Scientist: The target is a DUF721 domain-containing protein from Pseudomonadota.
Target sequence: MKKLSSQIDISILEKAKILEMITKYMTKYTNSQTIYFACNISDSILILGATNSSNLNSARNYQREILKDVNSEFSSLLNKEVKKIKFKIIKDPYI
Starting binder, the current lead for now: SEEEEIDEYIRQARETAERMKREGKSKEEIEDFLNLLLRILKRMASSDKLMEKVTNAINSMFKAL

Structure prediction before any mutation:
């Protein structure tokens, strides 16, 4: 039996696809600019990244709307509700 | 833990790349897969240690093509 947490219950390919779709969806809030990146989903937490704190602070202002929209748009793919968004600084999102 | 999650995804990546090679997928197709995973796993990594682990593992898979 798997551990009761669901931390490794989907394949890396499926997770990568979902994260890329969320990253593309985030351009809705940024006039089609790719500023926010979906870094991971684990334990019902979506981690969003940006290269600077100014952009992250802007996203905090509408994180409730982001959470609602992500759940509305992606809940069937996720098989469970995202309950929280966390933010982090990332160095080079494009490799 | 984050390290355990990343270790499992590295294992999945290596297994998948080797299967693609046995199935006769093109080098370009396998390289596209590895580049996607490198991008995604680097974004997951929250420390320089894990970033280095991911980079080294994926690079070894590139060399095995």
């Amino acid at each position: 039996m798997k551990k009761l947490s669901s931390q490794i219950d989907i394949s890396i390919l499926e997770k990568a696809k979902i994260l890329e779709m969320i990253t593309k969806y985030m351009t809705k809030y940024t006039n089609s600019q790719t500023i926010y990146f979906a870094c991971n989903i684990s334990d019902s937490i979506l981690i969003l990244g940006a290269t600077n704190s100014s952009n992250l602070n802007s996203a905090r202002n509408y994180q409730r709307e982001i959470l609602k929209d992500v759940n509305s748009e992606f809940s069937s793919l996720l098989n469970k509700e995202v309950k929280k968004i966390k933010f982090k600084i990332i160095k080079d999102p494009y490799i | 833990s984050e390290e355990e999650e990343i270790d499992e995804y590295i294992r999945q990546a290596r297994e998948t790349a080797e299967r693609m090679k046995r199935e006769g997928k093109s080098k370009e197709e396998i390289e596209d897969f590895l580049n996607l995973l490198l991008r995604i796993l680097k974004r997951m990594a929250s420390s320089d240690k894990l970033m280095e682990k991911v980079t080294n593992a994926i690079n070894s898979m590139f060399k095995a093509l």
Both the structures and the effects we discuss are computed, not measured: each effect is read from an interface score given by a structure prediction model.
Take R39E/K42E, on the binder's second helix. Arg39 forms a salt bridge with the target's Glu20, and Lys42 rests against the target's Ile95. How does the double mutant look for predicted binding?

Colleague: Poor; binding is predicted to deteriorate, so the current lead stays. Neither new glutamate keeps a steady target contact, and the modelled binder resettles on the target. A likely reason is charge: Glu39 would face the target's Glu20, and like charges repel. The two substitutions came together, so their shares can't be separated.

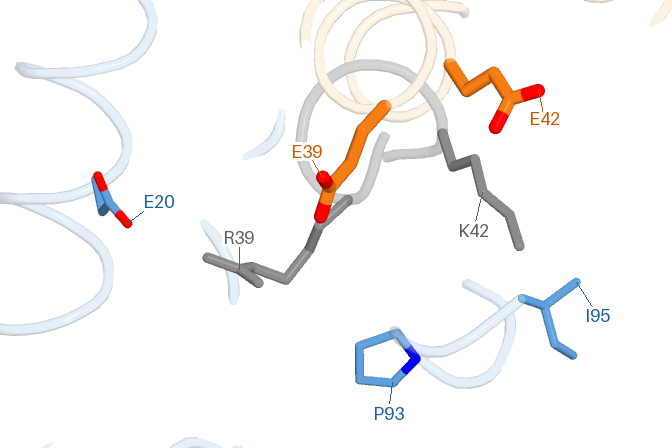
R39E/K42E near the target's Glu20, Pro93 and Ile95, with old side chains in gray, new ones in orange and target residues in blue. Throughout, dashed lines are the polar contacts of just the one model drawn; the text counts only contacts that most of the models share.

Scientist: Next, L37W. Leu37 sits mid-helix 2 and packs against the target's Ile12. Relative to the current lead, would you expect it to raise or lower predicted binding?

Colleague: Lower it, most likely, so the lead is unchanged. Trp37 still covers the target's Ile12 and adds its Ala16, but the binder shifts. Glu5 loses its salt bridge with the target's Lys15, and Gln12 its hydrogen bond to the backbone of the target's Ile12. The indole is probably too bulky for this spot.

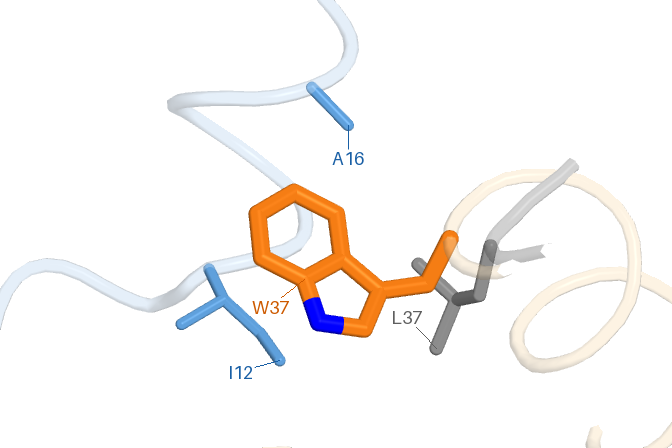
L37W beside the target's Ile12 and Ala16.

Scientist: What about L37I at that same position, where leucine touches the target's Ile12? What would you expect it to do to the strength of binding, if anything?

Colleague: Probably nothing; the predicted change is negligible, and the lead keeps its leucine. Ile37 holds the same contact with the target's Ile12. The two side chains are alike in size and greasiness, which probably explains it.

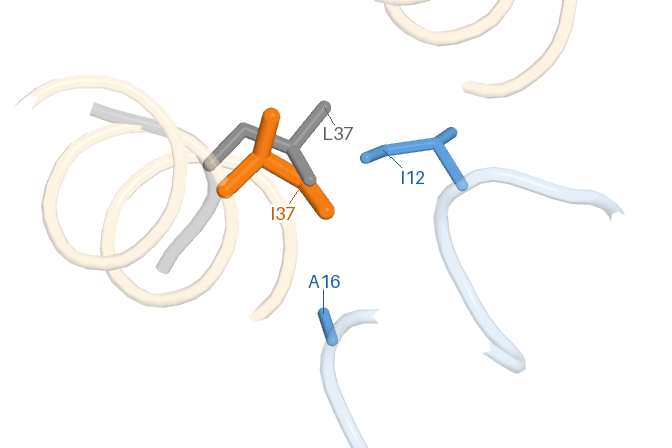
L37I beside the target's Ile12 and Ala16.

Scientist: Now Y9D, on helix 1. Tyr9 packs against the target's Ile8, Ile12 and Lys15, and also hydrogen-bonds to that lysine. How does the mutant look for predicted binding?

Colleague: Poor; the model expects weaker binding, and the current lead stands. Asp9 gains a salt bridge with the target's Lys15 and still meets Ile12, but contact with the target's Ile8 is gone, both from here and from the binder's Glu8. The new charge pairing apparently doesn't make up for the lost aromatic ring.

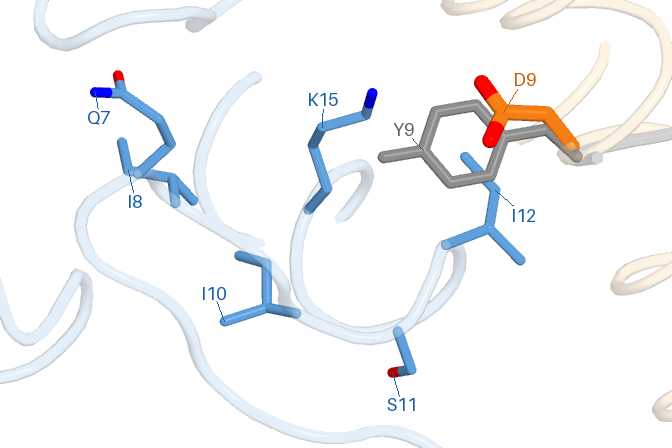
Y9D near the target's Ile8, Ile12 and Lys15.

Scientist: Consider Q12T/L36Y. Gln12, on helix 1, packs on the target's Ile12 and hydrogen-bonds to its backbone; Leu36, on helix 2, packs on the target's Ala16. Would the pair be expected to raise or lower predicted binding?

Colleague: Lower it, by this prediction, so neither substitution is kept. Thr12 makes only slight contact with the target's Ile12 and loses the hydrogen bond, while Tyr36 keeps Ala16 and adds the target's Leu13. Losing glutamine's longer polar side chain may be the cost, but nothing here isolates it from the tyrosine.

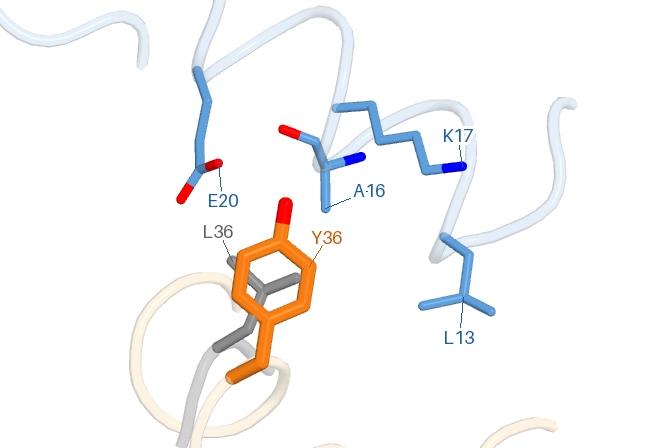
L36Y, from the Q12T/L36Y mutant, near the target's Leu13 and Ala16.

Scientist: Back to Tyr9, with its contacts to the target's Ile8, Ile12 and Lys15 and its hydrogen bond to Lys15. What would you expect Y9Q to do to the strength of binding?

Colleague: Probably weaken it, so Tyr9 remains in the lead. Gln9 keeps only the target's Ile12. The binder also shifts, and a new salt bridge between its Asp48 and the target's Lys91 doesn't rescue the prediction. Glutamine is polar but has no aromatic ring, which is the likely shortfall.

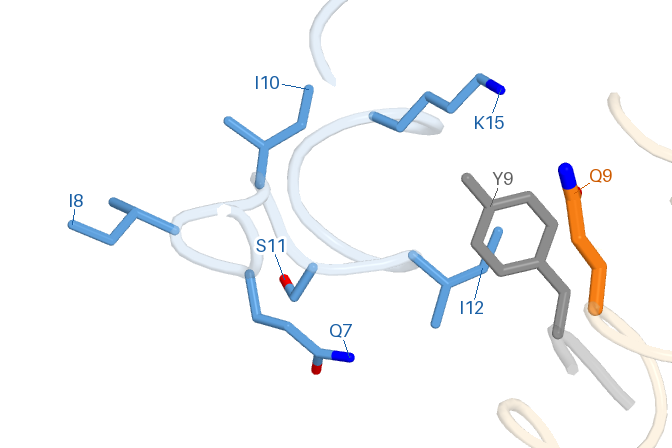
Y9Q near the target's Ile8, Ile12 and Lys15.

Scientist: One turn earlier on helix 1, Glu5 forms a salt bridge with the target's Lys15 and hydrogen-bonds to the target's Asn40. How does E5Q look for predicted binding?

Colleague: Unremarkable, with predicted binding about the same; the lead is unchanged. Gln5 has no charge to pair with the target's Lys15, but it keeps the hydrogen bond to Asn40. The salt bridge seems to contribute little here.

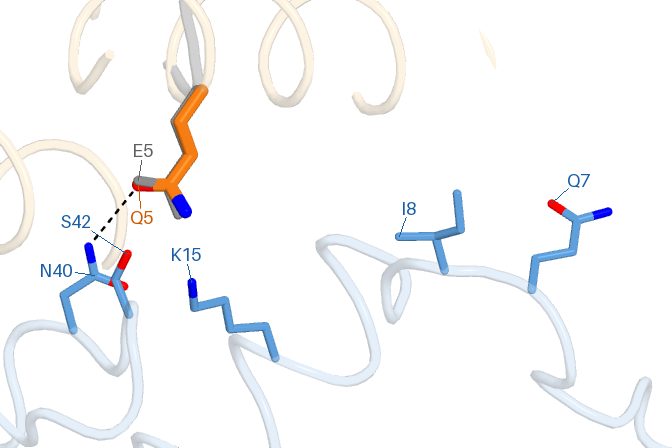
E5Q near the target's Lys15 and Asn40.

Scientist: Then R19Q, also on helix 1. Arg19 has no steady contact with the target. Would you expect the substitution to raise or lower predicted binding?

Colleague: Neither; it would likely leave binding unchanged, and the current lead stays. Gln19 doesn't reach the target either. With no contact before or after, there is little at the interface for the swap to disturb.

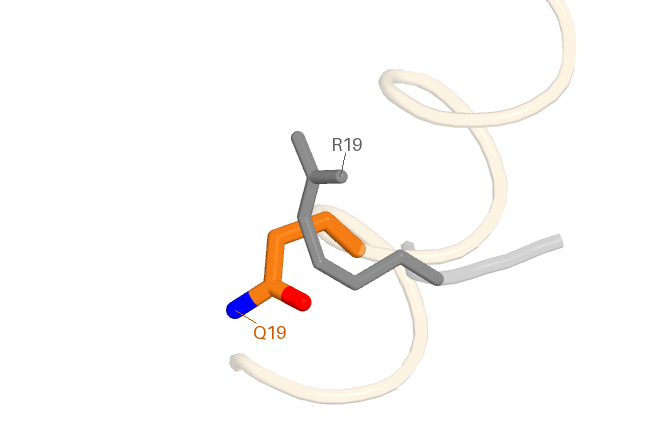
R19Q, with no target residue close enough to be drawn.

Scientist: Suppose we combine S1H, in the loop at the binder's start, with Y9M. Ser1 has no steady target contact; Tyr9 has the packing and the Lys15 hydrogen bond described before. What would you expect S1H/Y9M to do to binding strength?

Colleague: Probably weaken it, so the lead holds. His1 makes no steady contact, and Met9 keeps only the target's Ile12. The binder shifts, and its Phe33 newly reaches that same isoleucine. Methionine has neither the ring nor the hydroxyl of tyrosine, a plausible cause, though the substitutions were modelled only as a pair.

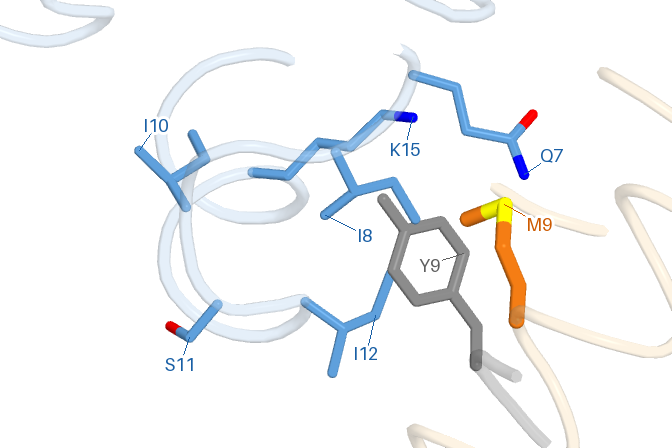
Y9M, from the S1H/Y9M mutant, near the target's Ile8, Ile12 and Lys15.

Scientist: Turn to Arg43 on helix 2. Its side chain forms a salt bridge with the target's Glu20, packs on Phe37 and Cys39, and hydrogen-bonds to the backbone of Pro93; its own backbone hydrogen-bonds to the target's Lys88. How does R43N look for predicted binding?

Colleague: Poor; binding is predicted to drop, and Arg43 stays in the lead. Asn43 keeps the target's Cys39 and the backbone link to Lys88, and finds a hydrogen bond to the backbone of the target's Tyr94. It loses Phe37 and the salt bridge with Glu20. Being shorter and uncharged is the likely handicap.

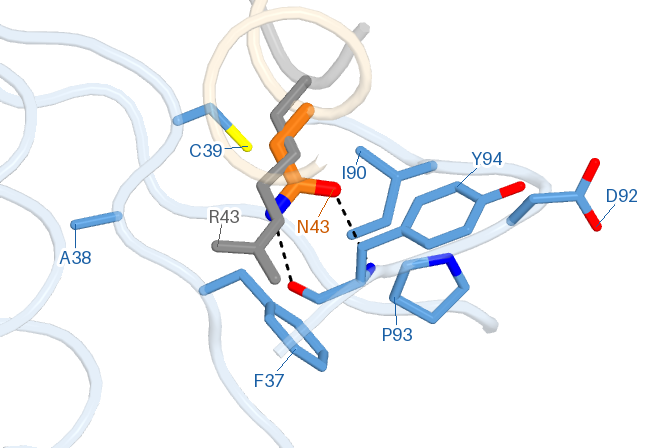
R43N near the target's Phe37, Cys39, Pro93 and Tyr94.

Scientist: And Y9L? It replaces the tyrosine that packs on the target's Ile8, Ile12 and Lys15 and hydrogen-bonds to Lys15. Would you expect that to raise or lower predicted binding?

Colleague: Lower it, most likely; the current lead is retained. Leu9 still packs on the target's Ile12, but its contacts with Ile8 and Lys15 disappear. Greasiness alone doesn't seem to replace a ring that also carries a polar group.

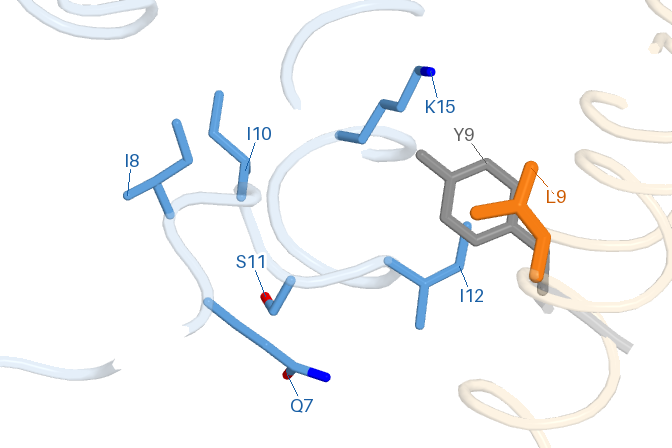
Y9L near the target's Ile8, Ile12 and Lys15.

Scientist: Now L38K/K42R, both on helix 2. Leu38 only grazes the target's Ile95, while Lys42 packs against it. What would you expect the pair to do to binding strength, if anything?

Colleague: Probably strengthen it, and the double mutant becomes the current lead. Yet Lys38 has no steady contact, and Arg42 lies only lightly against the target's Asp92 and Ile95. The binder's Asp48 also gains a salt bridge with the target's Lys91. These contacts don't fully explain the predicted gain, and the two substitutions can't be credited separately.

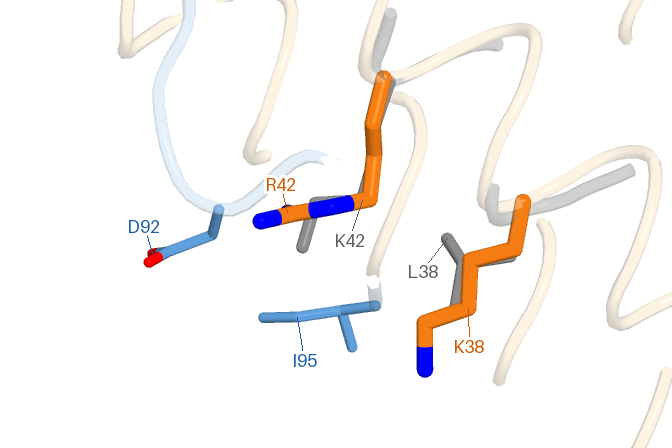
L38K/K42R near the target's Asp92 and Ile95.

Scientist: On that new lead, try Y9I/R43M. Tyr9 packs on the target's Ile12 and Lys15 and hydrogen-bonds to the lysine; Arg43 keeps its salt bridge with Glu20, its packing on Phe37 and Cys39, and its links to Lys88 and Pro93. How does the mutant look for predicted binding?

Colleague: Very poor; the predicted loss is large, and the lead stays put. Ile9 keeps only the target's Ile12. Met43 packs on Phe37, Cys39, Ile90 and Pro93, and its backbone still bonds to Lys88, but it can't form a salt bridge with Glu20. Both changes remove polar contacts, probably a heavy combined cost, though its division is unknown.

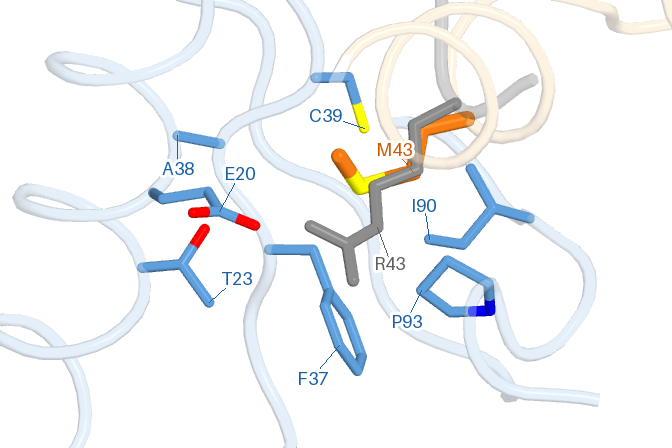
R43M, from the Y9I/R43M mutant, near the target's Glu20, Phe37, Cys39, Ile90 and Pro93.

Scientist: I40T, then. Ile40, on helix 2, packs on the target's Ala16, Leu19 and Glu20. Relative to the current lead, would predicted binding rise or fall?

Colleague: Rise, most likely, so I40T is carried forward in a new lead. Thr40 keeps only the target's Ala16, letting go of Leu19 and Glu20. The contact list shrinks while the prediction improves, so the contacts don't explain this one.

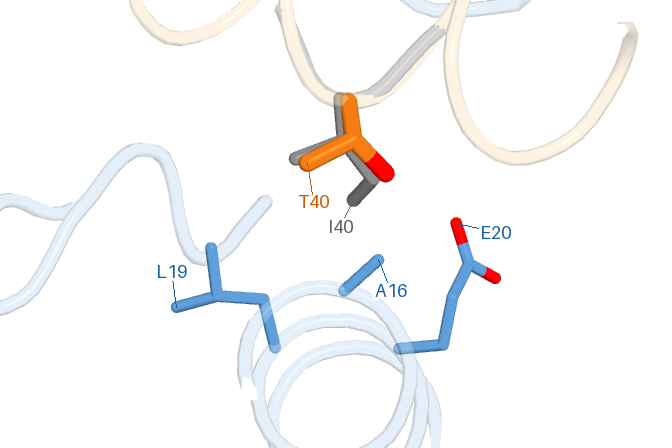
I40T near the target's Ala16, Leu19 and Glu20.

Scientist: How about L37I again, now on this lead? Leu37 still packs on the target's Ile12. What would you expect the substitution to do to binding strength?

Colleague: Probably nothing, again; the lead keeps leucine. Ile37 makes the same contact with the target's Ile12. As before, the close match in size and greasiness is the likely reason.

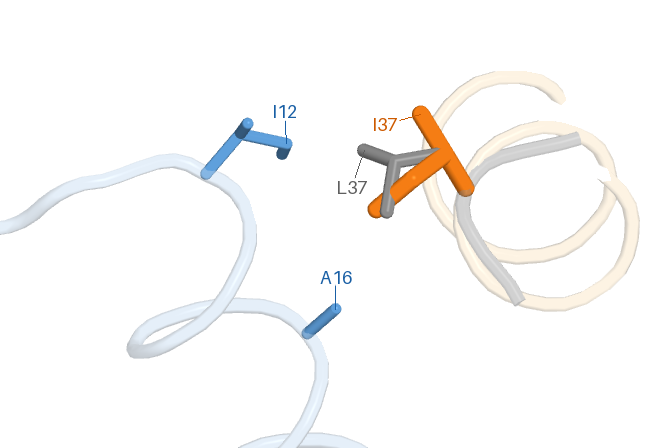
L37I, on the newer lead, beside the target's Ile12 and Ala16.

Scientist: Y9K puts a positive charge where Tyr9 packs on the target's Ile8, Ile12 and Lys15 and hydrogen-bonds to Lys15. How does it look for predicted binding?

Colleague: Poor; weaker binding is predicted, and the current lead stays. Lys9 retains only the target's Ile12, and the binder's Glu5 loses its salt bridge with the target's Lys15. Placing one lysine near another probably hurts, on top of losing the ring.

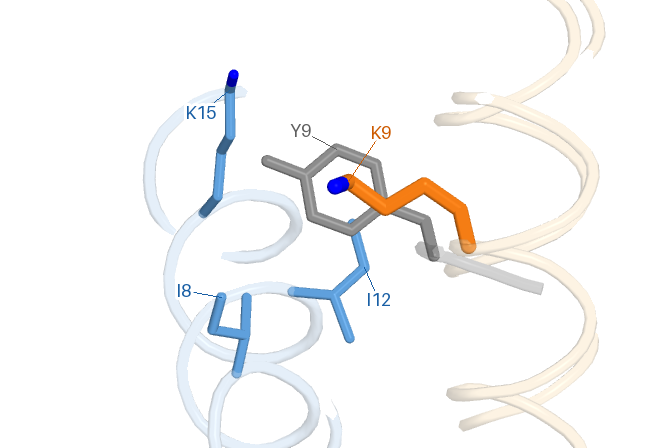
Y9K near the target's Ile8, Ile12 and Lys15.

Scientist: What of F33V? Phe33, near the start of helix 2, packs on the target's Leu13. Would you expect the smaller side chain to raise or lower predicted binding?

Colleague: Raise it, most likely, and F33V joins the current lead. Val33 itself only brushes the target's Leu13, but the binder's Leu37 now packs there as well. Perhaps the smaller residue leaves room for that leucine.

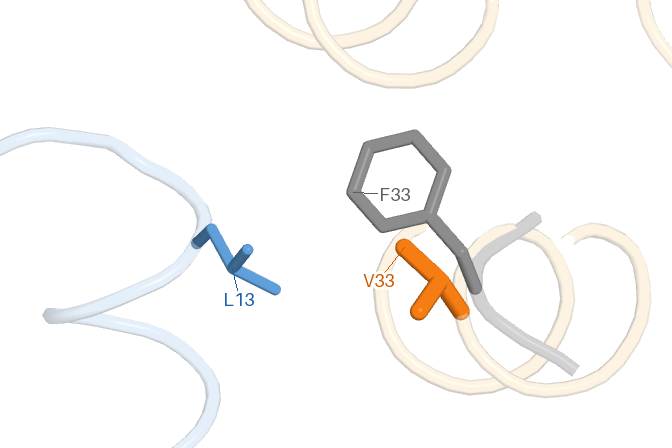
F33V near the target's Leu13.

Scientist: Now R43I on this lead. Arg43 has its salt bridge with the target's Glu20, packing on Phe37 and Cys39, and hydrogen bonds involving Lys88 and Pro93. What would you expect isoleucine to do to the strength of binding?

Colleague: Probably weaken it, so Arg43 stays. Ile43 packs on the target's Phe37, Cys39 and Pro93, but the salt bridge and both hydrogen bonds vanish. Greasy contact apparently can't stand in for arginine's charge.

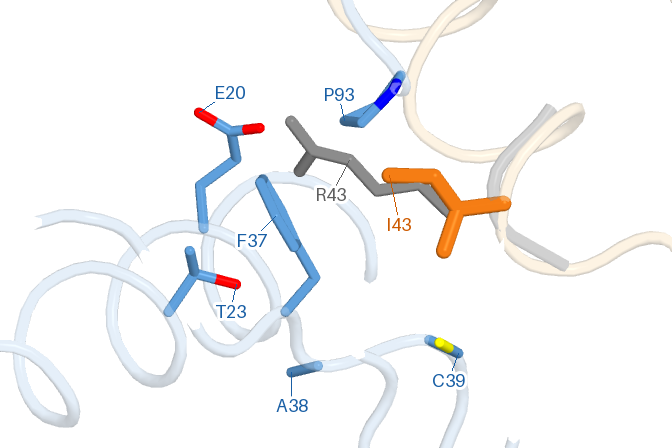
R43I near the target's Glu20, Phe37, Cys39 and Pro93.

Scientist: Which design does that leave in front?

Colleague: The starting binder with F33V, L38K, I40T and K42R. Its predicted binding is far better than the start's, though whether it really binds is unknown.
Final design: SEEEEIDEYIRQARETAERMKREGKSKEEIEDVLNLLKRTLRRMASSDKLMEKVTNAINSMFKAL

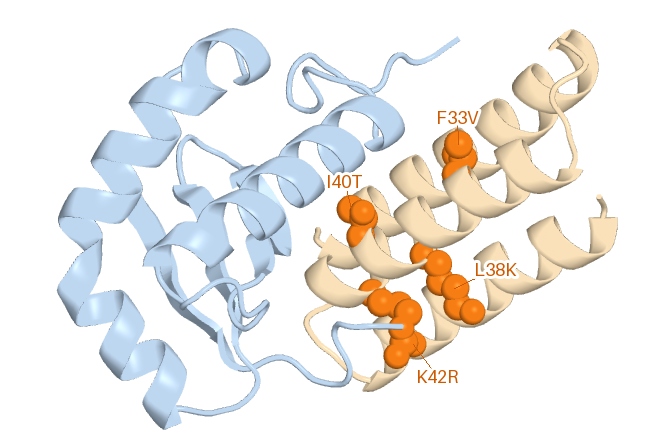
The whole final complex, with the target in pale blue, the binder in pale orange and the side chains that differ from the start as orange spheres.

Scientist: So what does this target want from a binder?

Colleague: The predictions favor two anchors. At position 9, they favor tyrosine, whose ring and polar group serve the target's Ile8, Ile12 and Lys15. Acidic, basic, amide and plain greasy replacements all fare worse, although methionine and isoleucine were modelled only alongside other changes. At position 43, they favor arginine, which pairs with the target's Glu20 and packs on Phe37 and Cys39. Asparagine and isoleucine each lose ground, as does methionine within a pair.

Between those anchors, position 37 wants a mid-sized greasy side chain against the target's Ile12: leucine and isoleucine are interchangeable, while tryptophan is too much. Smaller side chains are favored at 33, beside the target's Leu13, and at 40, beside Ala16. Fewer contacts there don't mean weaker predicted binding.

At 39 and 42, avoid glutamate, at least as a pair; basic residues fit better near the target's Glu20 and Asp92. Arginine at 42 looks favorable, but only together with lysine at 38. Gln12 is worth keeping for its bond to the target's Ile12 backbone, though its loss was modelled only alongside L36Y. Positions 5 and 19 tolerate glutamine, so they are reasonable places to change for other purposes.